Fitting a nanobody to a helical face of a head-tail connector protein

A surface that mixes exposed hydrocarbon with charged and polar groups poses a double problem. A binder must cover the greasy parts closely, and it must also offer a partner to each polar group that it takes away from water. The site on this target, the head-tail connector protein of Pediococcus pentosaceus, is of that kind: its helices and loops display leucines and tyrosines among serines, asparagines, an aspartate and a lysine. All structures and outcomes here come from prediction, and none has been measured.

The target sequence is: MTNYKLDDAKKEELVEMLRDSLRLPGDIDAKLLNMYVLSSVQYVLNSINDEQTFDAVVASDLFNFVVVDYATLLYSNRGGVNVPITDNIKSALLQLNSYGY

The starting nanobody is: QVQLVESGGGSVQAGGSLRLSCAASGSNFSIIFMGWYRQAPGKQRELVAAITDSGVTLYADFVKGRFTISRDNAKNTVYLQMNSLKPEDTAVYYCKALVQLSEVLFILANYWGQGTQVTVSS

Predicted complex (target, then binder):
Amino acid sequence: MTNYKLDDAKKEELVEMLRDSLRLPGDIDAKLLNMYVLSSVQYVLNSINDEQTFDAVVASDLFNFVVVDYATLLYSNRGGVNVPITDNIKSALLQLNSYGY
Amino acid sequence: QVQLVESGGGSVQAGGSLRLSCAASGSNFSIIFMGWYRQAPGKQRELVAAITDSGVTLYADFVKGRFTISRDNAKNTVYLQMNSLKPEDTAVYYCKALVQLSEVLFILANYWGQGTQVTVSS
């Protein structure tokens, strides 16, 4: 588990991107979307080998894509027991590990 | 949980070749990607090569064209074929695996092997 503190403005940006990805109106499921974004940020950062690269990773467009794509997967499959991540997510996680070198 | 066992290191003359192997064992895990990092004395550990369970590869710029990573998913094993070795490739090579543990809460974990020494002499 990482203790990285995500900037509130960044979190709100990711929540709005997730809401747009899911085509949800207004504040529908606001607490739930917030939970999925924060969980997905943790999931992605836990994949990163070197915490010194976190600022570069979090600032990247690839990070936004992976967080939102994973959170979309979780939201769309909530209640499922086995939610395999896609090859695109796996490849992006690998690519994020090359940042900051 | 998950254990990584490296093999294949050793000493070789410049221009020579070595093949590293890393096997992942344990239960209730799935591989996201596996790969190799290296650390020379006094230097930071650096990525050498990695491969996803579906075969997507990433290579560090310094090894492009000389090293090839491959996998055997049935055995949860990755291989690093290292050709045209140079003295600057001398380092301890560590296997790394990013795995998803258990289906509960989508827990990711990084595992490292113990390292295997590669020494390339002039």
């Amino acid at each position: 588990m990482t203790n990285y503190k995500l900037d509130d403005a960044k979190k709100e940006e990711l929540v709005e991107m997730l809401r747009d990805s899911l085509r949800l109106p207004g504040d529908i499921d606001a607490k739930l979307l917030n939970m999925y974004v924060l969980s997905s940020v943790q999931y992605v950062l836990n994949s990163i080998n070197d915490e010194q690269t976190f600022d570069a990773v979090v600032a990247s467009d690839l990070f936004n894509f992976v967080v939102v794509d994973y959170a979309t997967l979780l939201y769309s499959n909530r209640g499922g027991v086995n939610v395999p991540i896609t090859d695109n997510i796996k490849s992006a996680l690998l690519q994020l590990n090359s940042y900051g070198y | 949980q998950v254990q990584l066992v490296e093999s294949g290191g050793g000493s070789v003359q410049a221009g020579g070749s070595l093949r590293l192997s890393c096997a992942a064992s344990g239960s209730n895990f799935s591989i996201i990607f596996m790969g190799w990092y290296r650390q020379a004395p006094g230097k930071q550990r650096e990525l050498v090569a990695a491969i996803t369970d579906s075969g997507v590869t990433l290579y560090a710029d310094f090894v492009k064209g000389r090293f090839t990573i491959s996998r055997d998913n049935a055995k949860n094993t990755v291989y690093l074929q290292m050709n045209s070795l140079k003295p600057e490739d001398t380092a301890v090579y560590y296997c790394k695996a990013l795995v998803q543990l258990s289906e509960v809460l989508f827990i990711l974990a990084n595992y490292w092997g113990q390292g295997t020494q590669v020494t390339v002499s002039s």

Residues are numbered sequentially along each chain, without an antibody numbering scheme, and every replacement is in the binder. In the starting model, binder F33 in the CDR1 loop and T52 and L58 in CDR2 gather around target L94, while binder D53 pairs with target K90. CDR3 lies across target Y43, N46 and S47 and reaches target L74 and N82. Framework residues Y37 and W112 rest against target N49. This design is the current lead until a mutant surpasses it.

The first mutant combines F33W with L58Y and is far inferior by the score. Both original side chains lie against target L94, and with the larger rings the binder has no reliable predicted placement. Crowding around the leucine is a plausible cause, though neither replacement can be singled out.

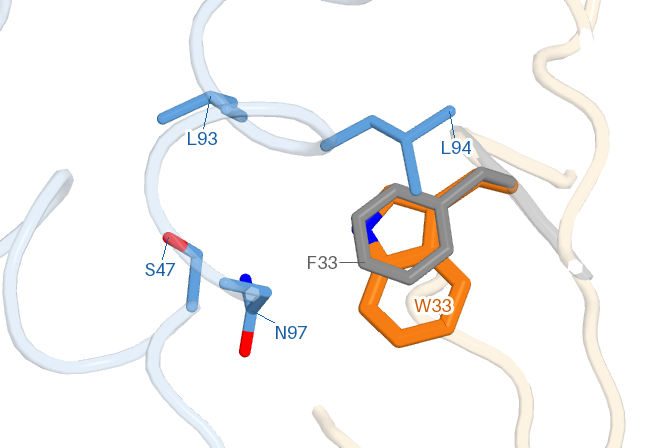
F33W is overlaid on the earlier design's pose near target S47, L93, L94 and N97, with the old side chain gray, the new one orange and target residues blue. Each close-up shows one of several predicted models, with close polar atoms joined by dashes; some don't hold up in repeat predictions, and the text doesn't count them.

Pairing F33L with L58F also gives a far inferior score. The two neighbors of target L94 trade side chains, and the model no longer settles on a binding arrangement. Since the overall composition is unchanged, the result suggests that hydrophobicity alone is insufficient and that each shape must suit its position.

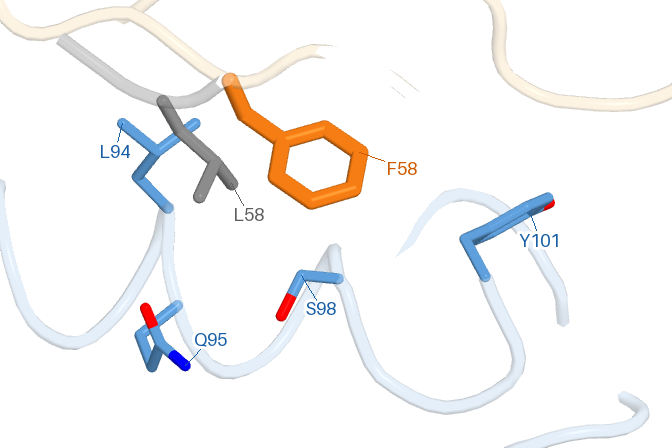
L58F is shown with target L94, Q95, S98 and Y101.

L98T, in CDR3, is far inferior to the current lead. The leucine rests on target S47, whereas the threonine mutant cannot be placed with confidence. Threonine is shorter, more polar and branched next to the backbone, so it probably fails to fill the same space.

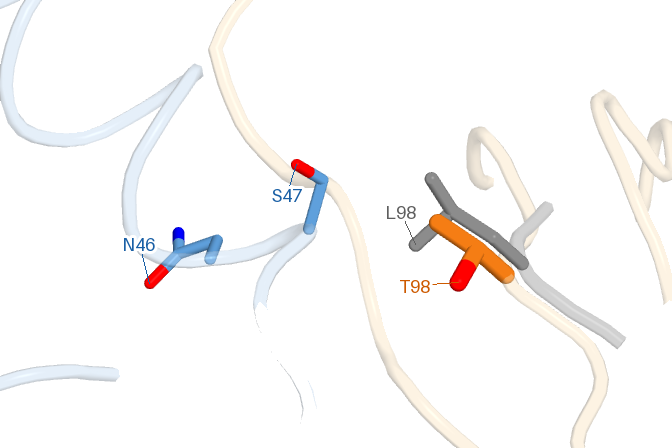
L98T is shown beside target N46 and S47.

F33H is superior by the score and becomes the current lead. Histidine keeps the contact that phenylalanine makes with target L94. Elsewhere, binder Y37 and K96 gain hydrogen bonds to target N49 and binder L98 reaches target L93, while binder T52 leaves target L94. A smaller, more polar ring may let the whole nanobody settle more favorably while still covering the leucine.

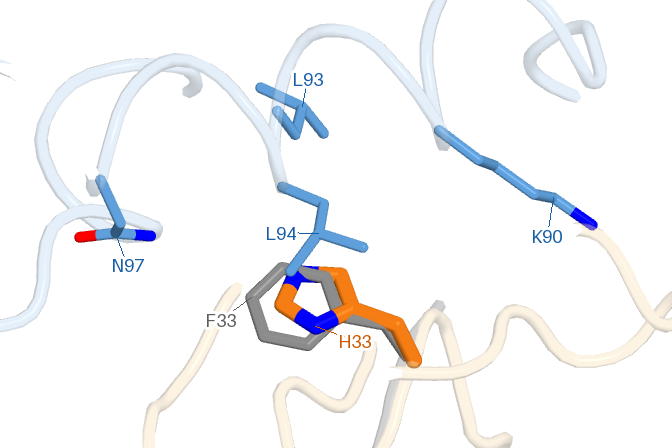
F33H is shown among target K90, L93, L94 and N97.

With I107L, in CDR3, the score is far inferior. Isoleucine only grazes target Y43, and leucine makes no lasting contact. Binder N110 also loses a hydrogen bond to the backbone of target S47. So little direct contact hardly explains the loss, and the isoleucine may instead help to shape the loop.

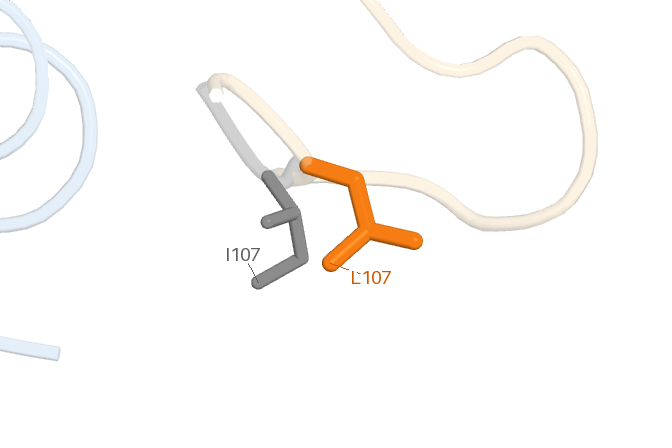
I107L is shown with no target residue near enough to draw.

The mutant carrying I32L and L108V is far inferior by the score. In the current lead, binder I32 lies against target I85 and K90, and binder L108 against target Y43. The mutant yields no dependable complex. Moving one branch and shortening another side chain may loosen the fit in two places, but the effects cannot be separated.

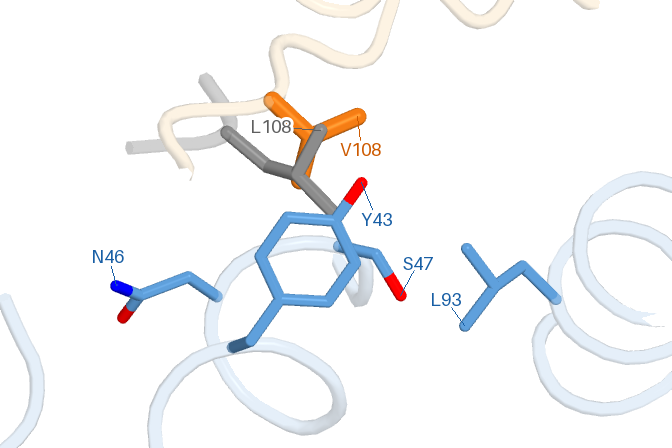
L108V is shown with target Y43, N46, S47 and L93.

L108I is about level with the current lead and is not carried forward. Isoleucine preserves the contact with target Y43 and adds one with target N46. The position seems to accept either isomer, and an added contact does not necessarily improve a design.

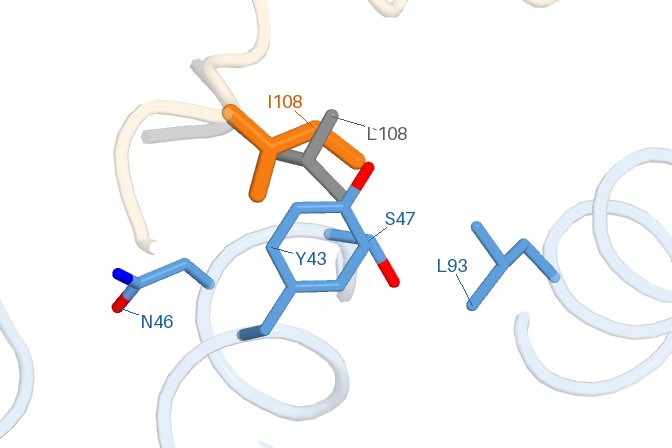
L108I is shown with target Y43, N46, S47 and L93.

By the score, L105P is superior, and it joins H33 in the current lead. Leucine at this CDR3 position sits against target N82, which proline only brushes. The contacts therefore do not explain the gain. Proline restricts backbone rotation, so it may favor a loop shape that suits the site.

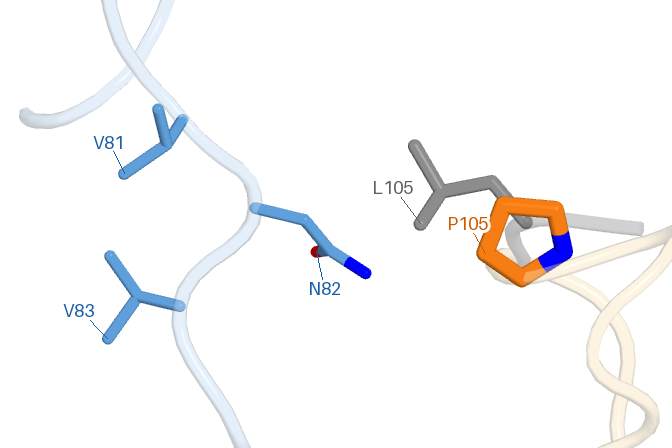
L105P is shown near target V81, N82 and V83.

H33M proves far inferior by the score. Methionine touches target L93 as well as L94, and new framework contacts appear: binder Q44, E46 and L47 meet target Q52, Y101 and S98, respectively. However, binder R45 loses a salt bridge to target D50, and binder Q100 and N110 lose hydrogen bonds to target Y43 and the target I48 backbone. The flexible chain appears to shift the nanobody, exchanging useful polar pairings for less valuable contacts.

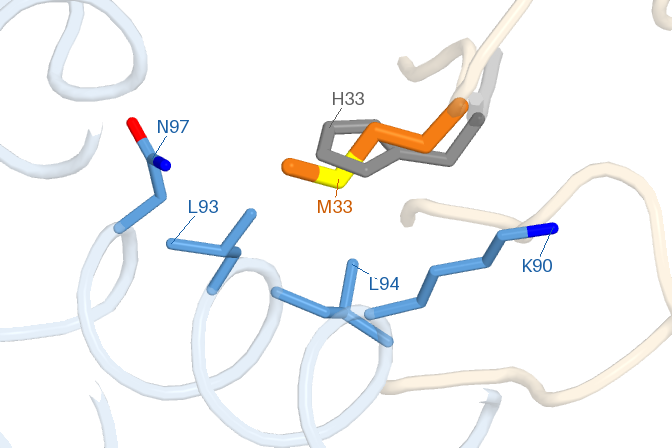
H33M is shown among target K90, L93, L94 and N97.

The replacement D53E makes a far inferior mutant. Both acids form a salt bridge with target K90, and both sit near the like charge of target D87. Only aspartate also nestles against the lysine. The extra methylene of glutamate probably spoils this close fit, even though the charge is conserved.

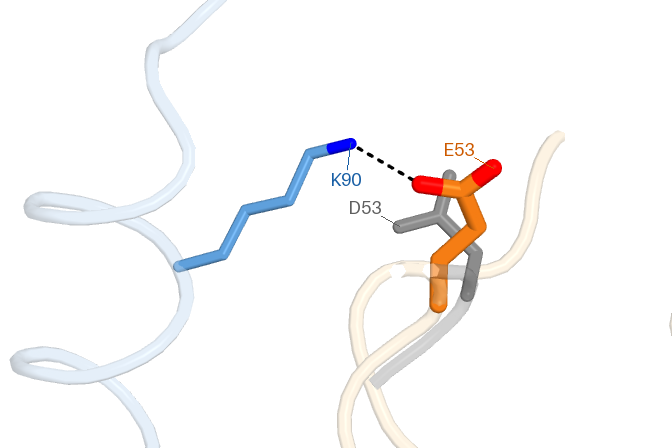
D53E is shown beside target K90.

F106V is inferior to the current lead by a wide margin. The CDR3 phenylalanine leans on target L74, and with valine the predicted placement becomes uncertain. Without a trustworthy structure, lost ring contact cannot be distinguished from an effect of valine's branching on the loop.

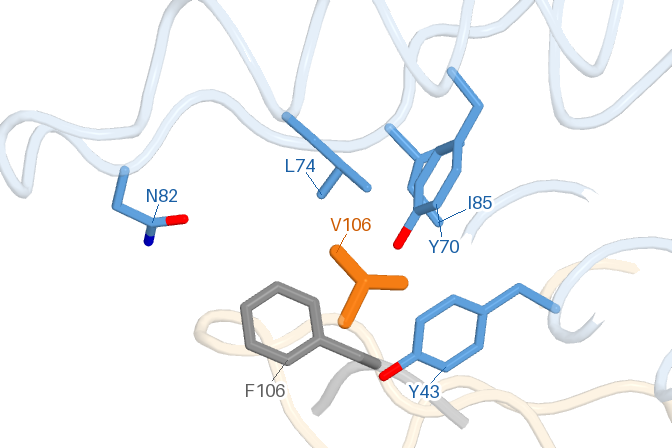
F106V is shown with target Y43, Y70, L74, N82 and I85.

Together, S54G and V56T are superior by the score, and both enter the current lead. Valine 56 only skims target S91, whereas threonine, similar in shape but bearing a hydroxyl, forms a hydrogen bond to target D87. Position 54 stays in light contact with that aspartate. Binder T52 also gains a hydrogen bond to it and settles against target K90 and S91. Supplying donors to the carboxylate is the likely benefit, perhaps helped by the room glycine leaves, but the credit belongs to the pair.

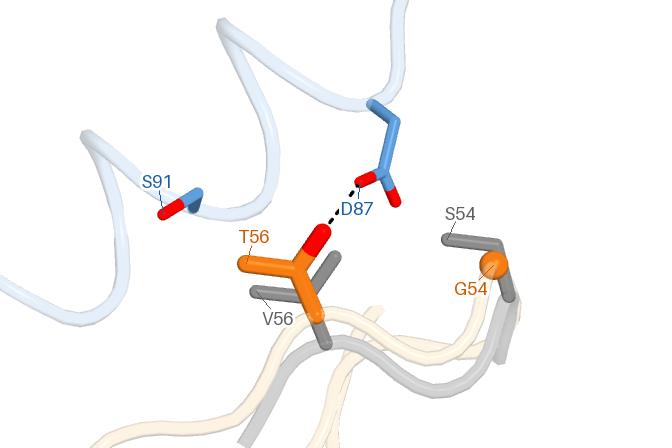
V56T and S54G are shown with target D87 and S91.

T52Y is far inferior by the score. Threonine here bonds to target D87 while fitting against target K90 and S91, and the tyrosine mutant has no convincing docked arrangement. Tyrosine also has a hydroxyl, but carries it at the end of a large ring that probably cannot fit so near the helix.

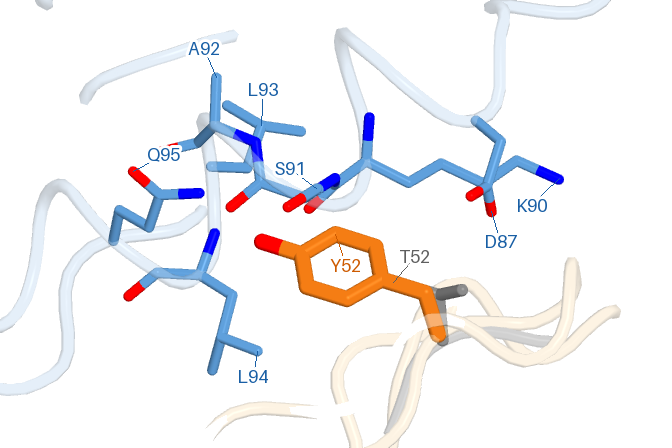
T52Y is overlaid on the earlier design's pose, with target residues including D87, K90, S91 and L94.

Combining K96S with P105Y leaves the design far inferior. Lysine's hydrogen bond to target N49 disappears, and serine finds no stable partner. Tyrosine lies against target V81 and N82, where the proline of the current lead has no persistent contact. Binder T52 also loses its contact with target S91, and binder N110 its bond to the target I48 backbone. The shortened donor, the loss of proline's rigidity, or both could be responsible.

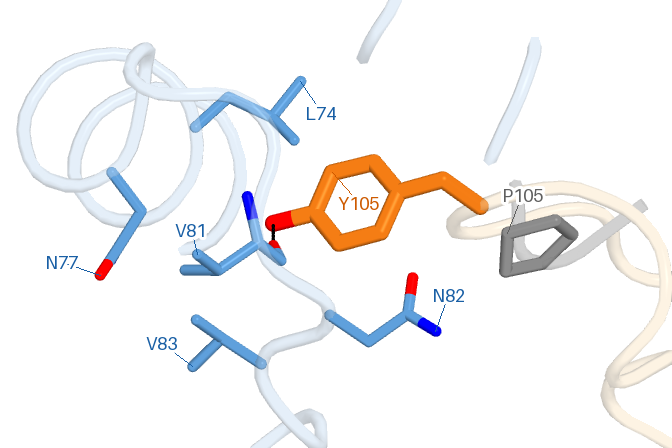
P105Y is shown with target L74, N77, V81, N82 and V83.

The score for A50S with L98E is far inferior. Binder A50 touches target L94 and binder L98 spans target S47 and L93, but the mutant cannot be positioned reliably. Both replacements bring polar groups toward the target's leucines. Burying a charge there is likely to be costly, although this pair does not isolate the glutamate.

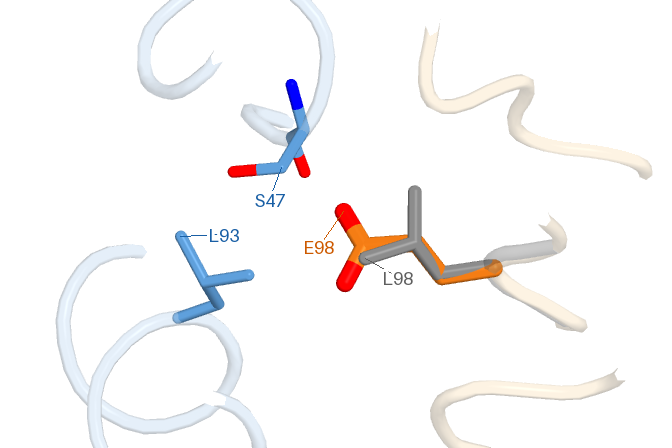
L98E is overlaid on the earlier design's pose near target S47 and L93.

N28I with F106G is superior by the score, and the current lead takes both. Position 28, in CDR1, has no consistent target contact before or after. Glycine 106 gives up the ring's contact with target L74 and lightly meets target Y43 and Y70, while the backbone of binder G54 gains a hydrogen bond to target D87. The ring is thus dispensable in this setting. Glycine may allow a turn that valine resists, but the surrounding sequence has changed since F106V, and N28I may contribute.

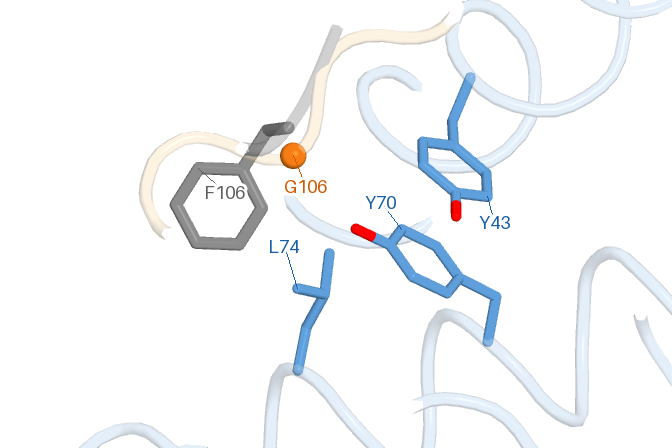
F106G is shown with target Y43, Y70 and L74.

The mutant with L58M and K96Q is far inferior to the current lead. Methionine keeps the contact with target L94 and adds target Q95, but glutamine scarcely reaches target N49, to which lysine donates a hydrogen bond. The bonds from binder G54 to target D87 and from binder Q100 to target Y43 also vanish. The lost polar contacts seem to outweigh the added packing, whichever replacement causes them.

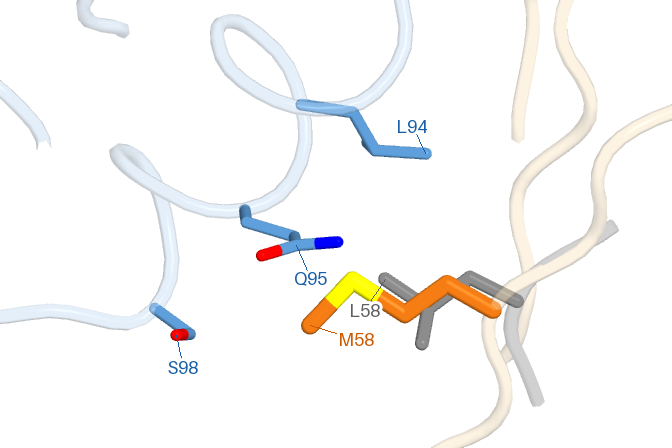
L58M is shown with target L94, Q95 and S98.

The best design overall carries N28I, F33H, S54G, V56T, L105P and F106G. It is far superior to the start by the score, and its interface is predicted with confidence.

Its sequence is: QVQLVESGGGSVQAGGSLRLSCAASGSIFSIIHMGWYRQAPGKQRELVAAITDGGTTLYADFVKGRFTISRDNAKNTVYLQMNSLKPEDTAVYYCKALVQLSEVPGILANYWGQGTQVTVSS

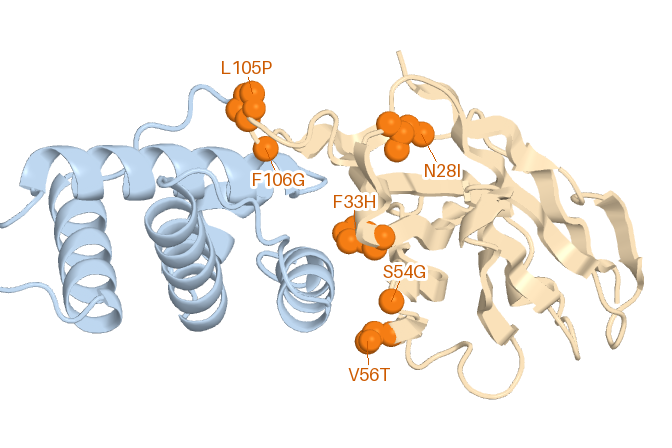
The whole final complex shows the target in pale blue and the binder in pale orange, with side chains that differ from the start as orange spheres.

Against this target, the predictions favor close packing on the leucines, bordered by well-placed hydrogen bonds. Binder H33, A50 and L58 cover target L94, and binder L98 covers target S47 and L93. A compact ring is preferred at 33 and a nonpolar side chain of leucine's reach at 98. Facing target D87 and K90, CDR2 does best with short residues: threonines at 52 and 56, aspartate at 53 and glycine at 54. Binder Y37 and K96 supply hydrogen bonds to target N49, binder Q100 to target Y43, and binder N110 to the target backbone from N46 to I48. In CDR3, P105, G106 and I107 appear to matter more for loop shape than for contact, while 108 accepts leucine or isoleucine. The predictions argue against a bulky ring at 52, a longer acid at 53, methionine at 33, polar side chains at 98, and extra packing that comes at the expense of these hydrogen bonds.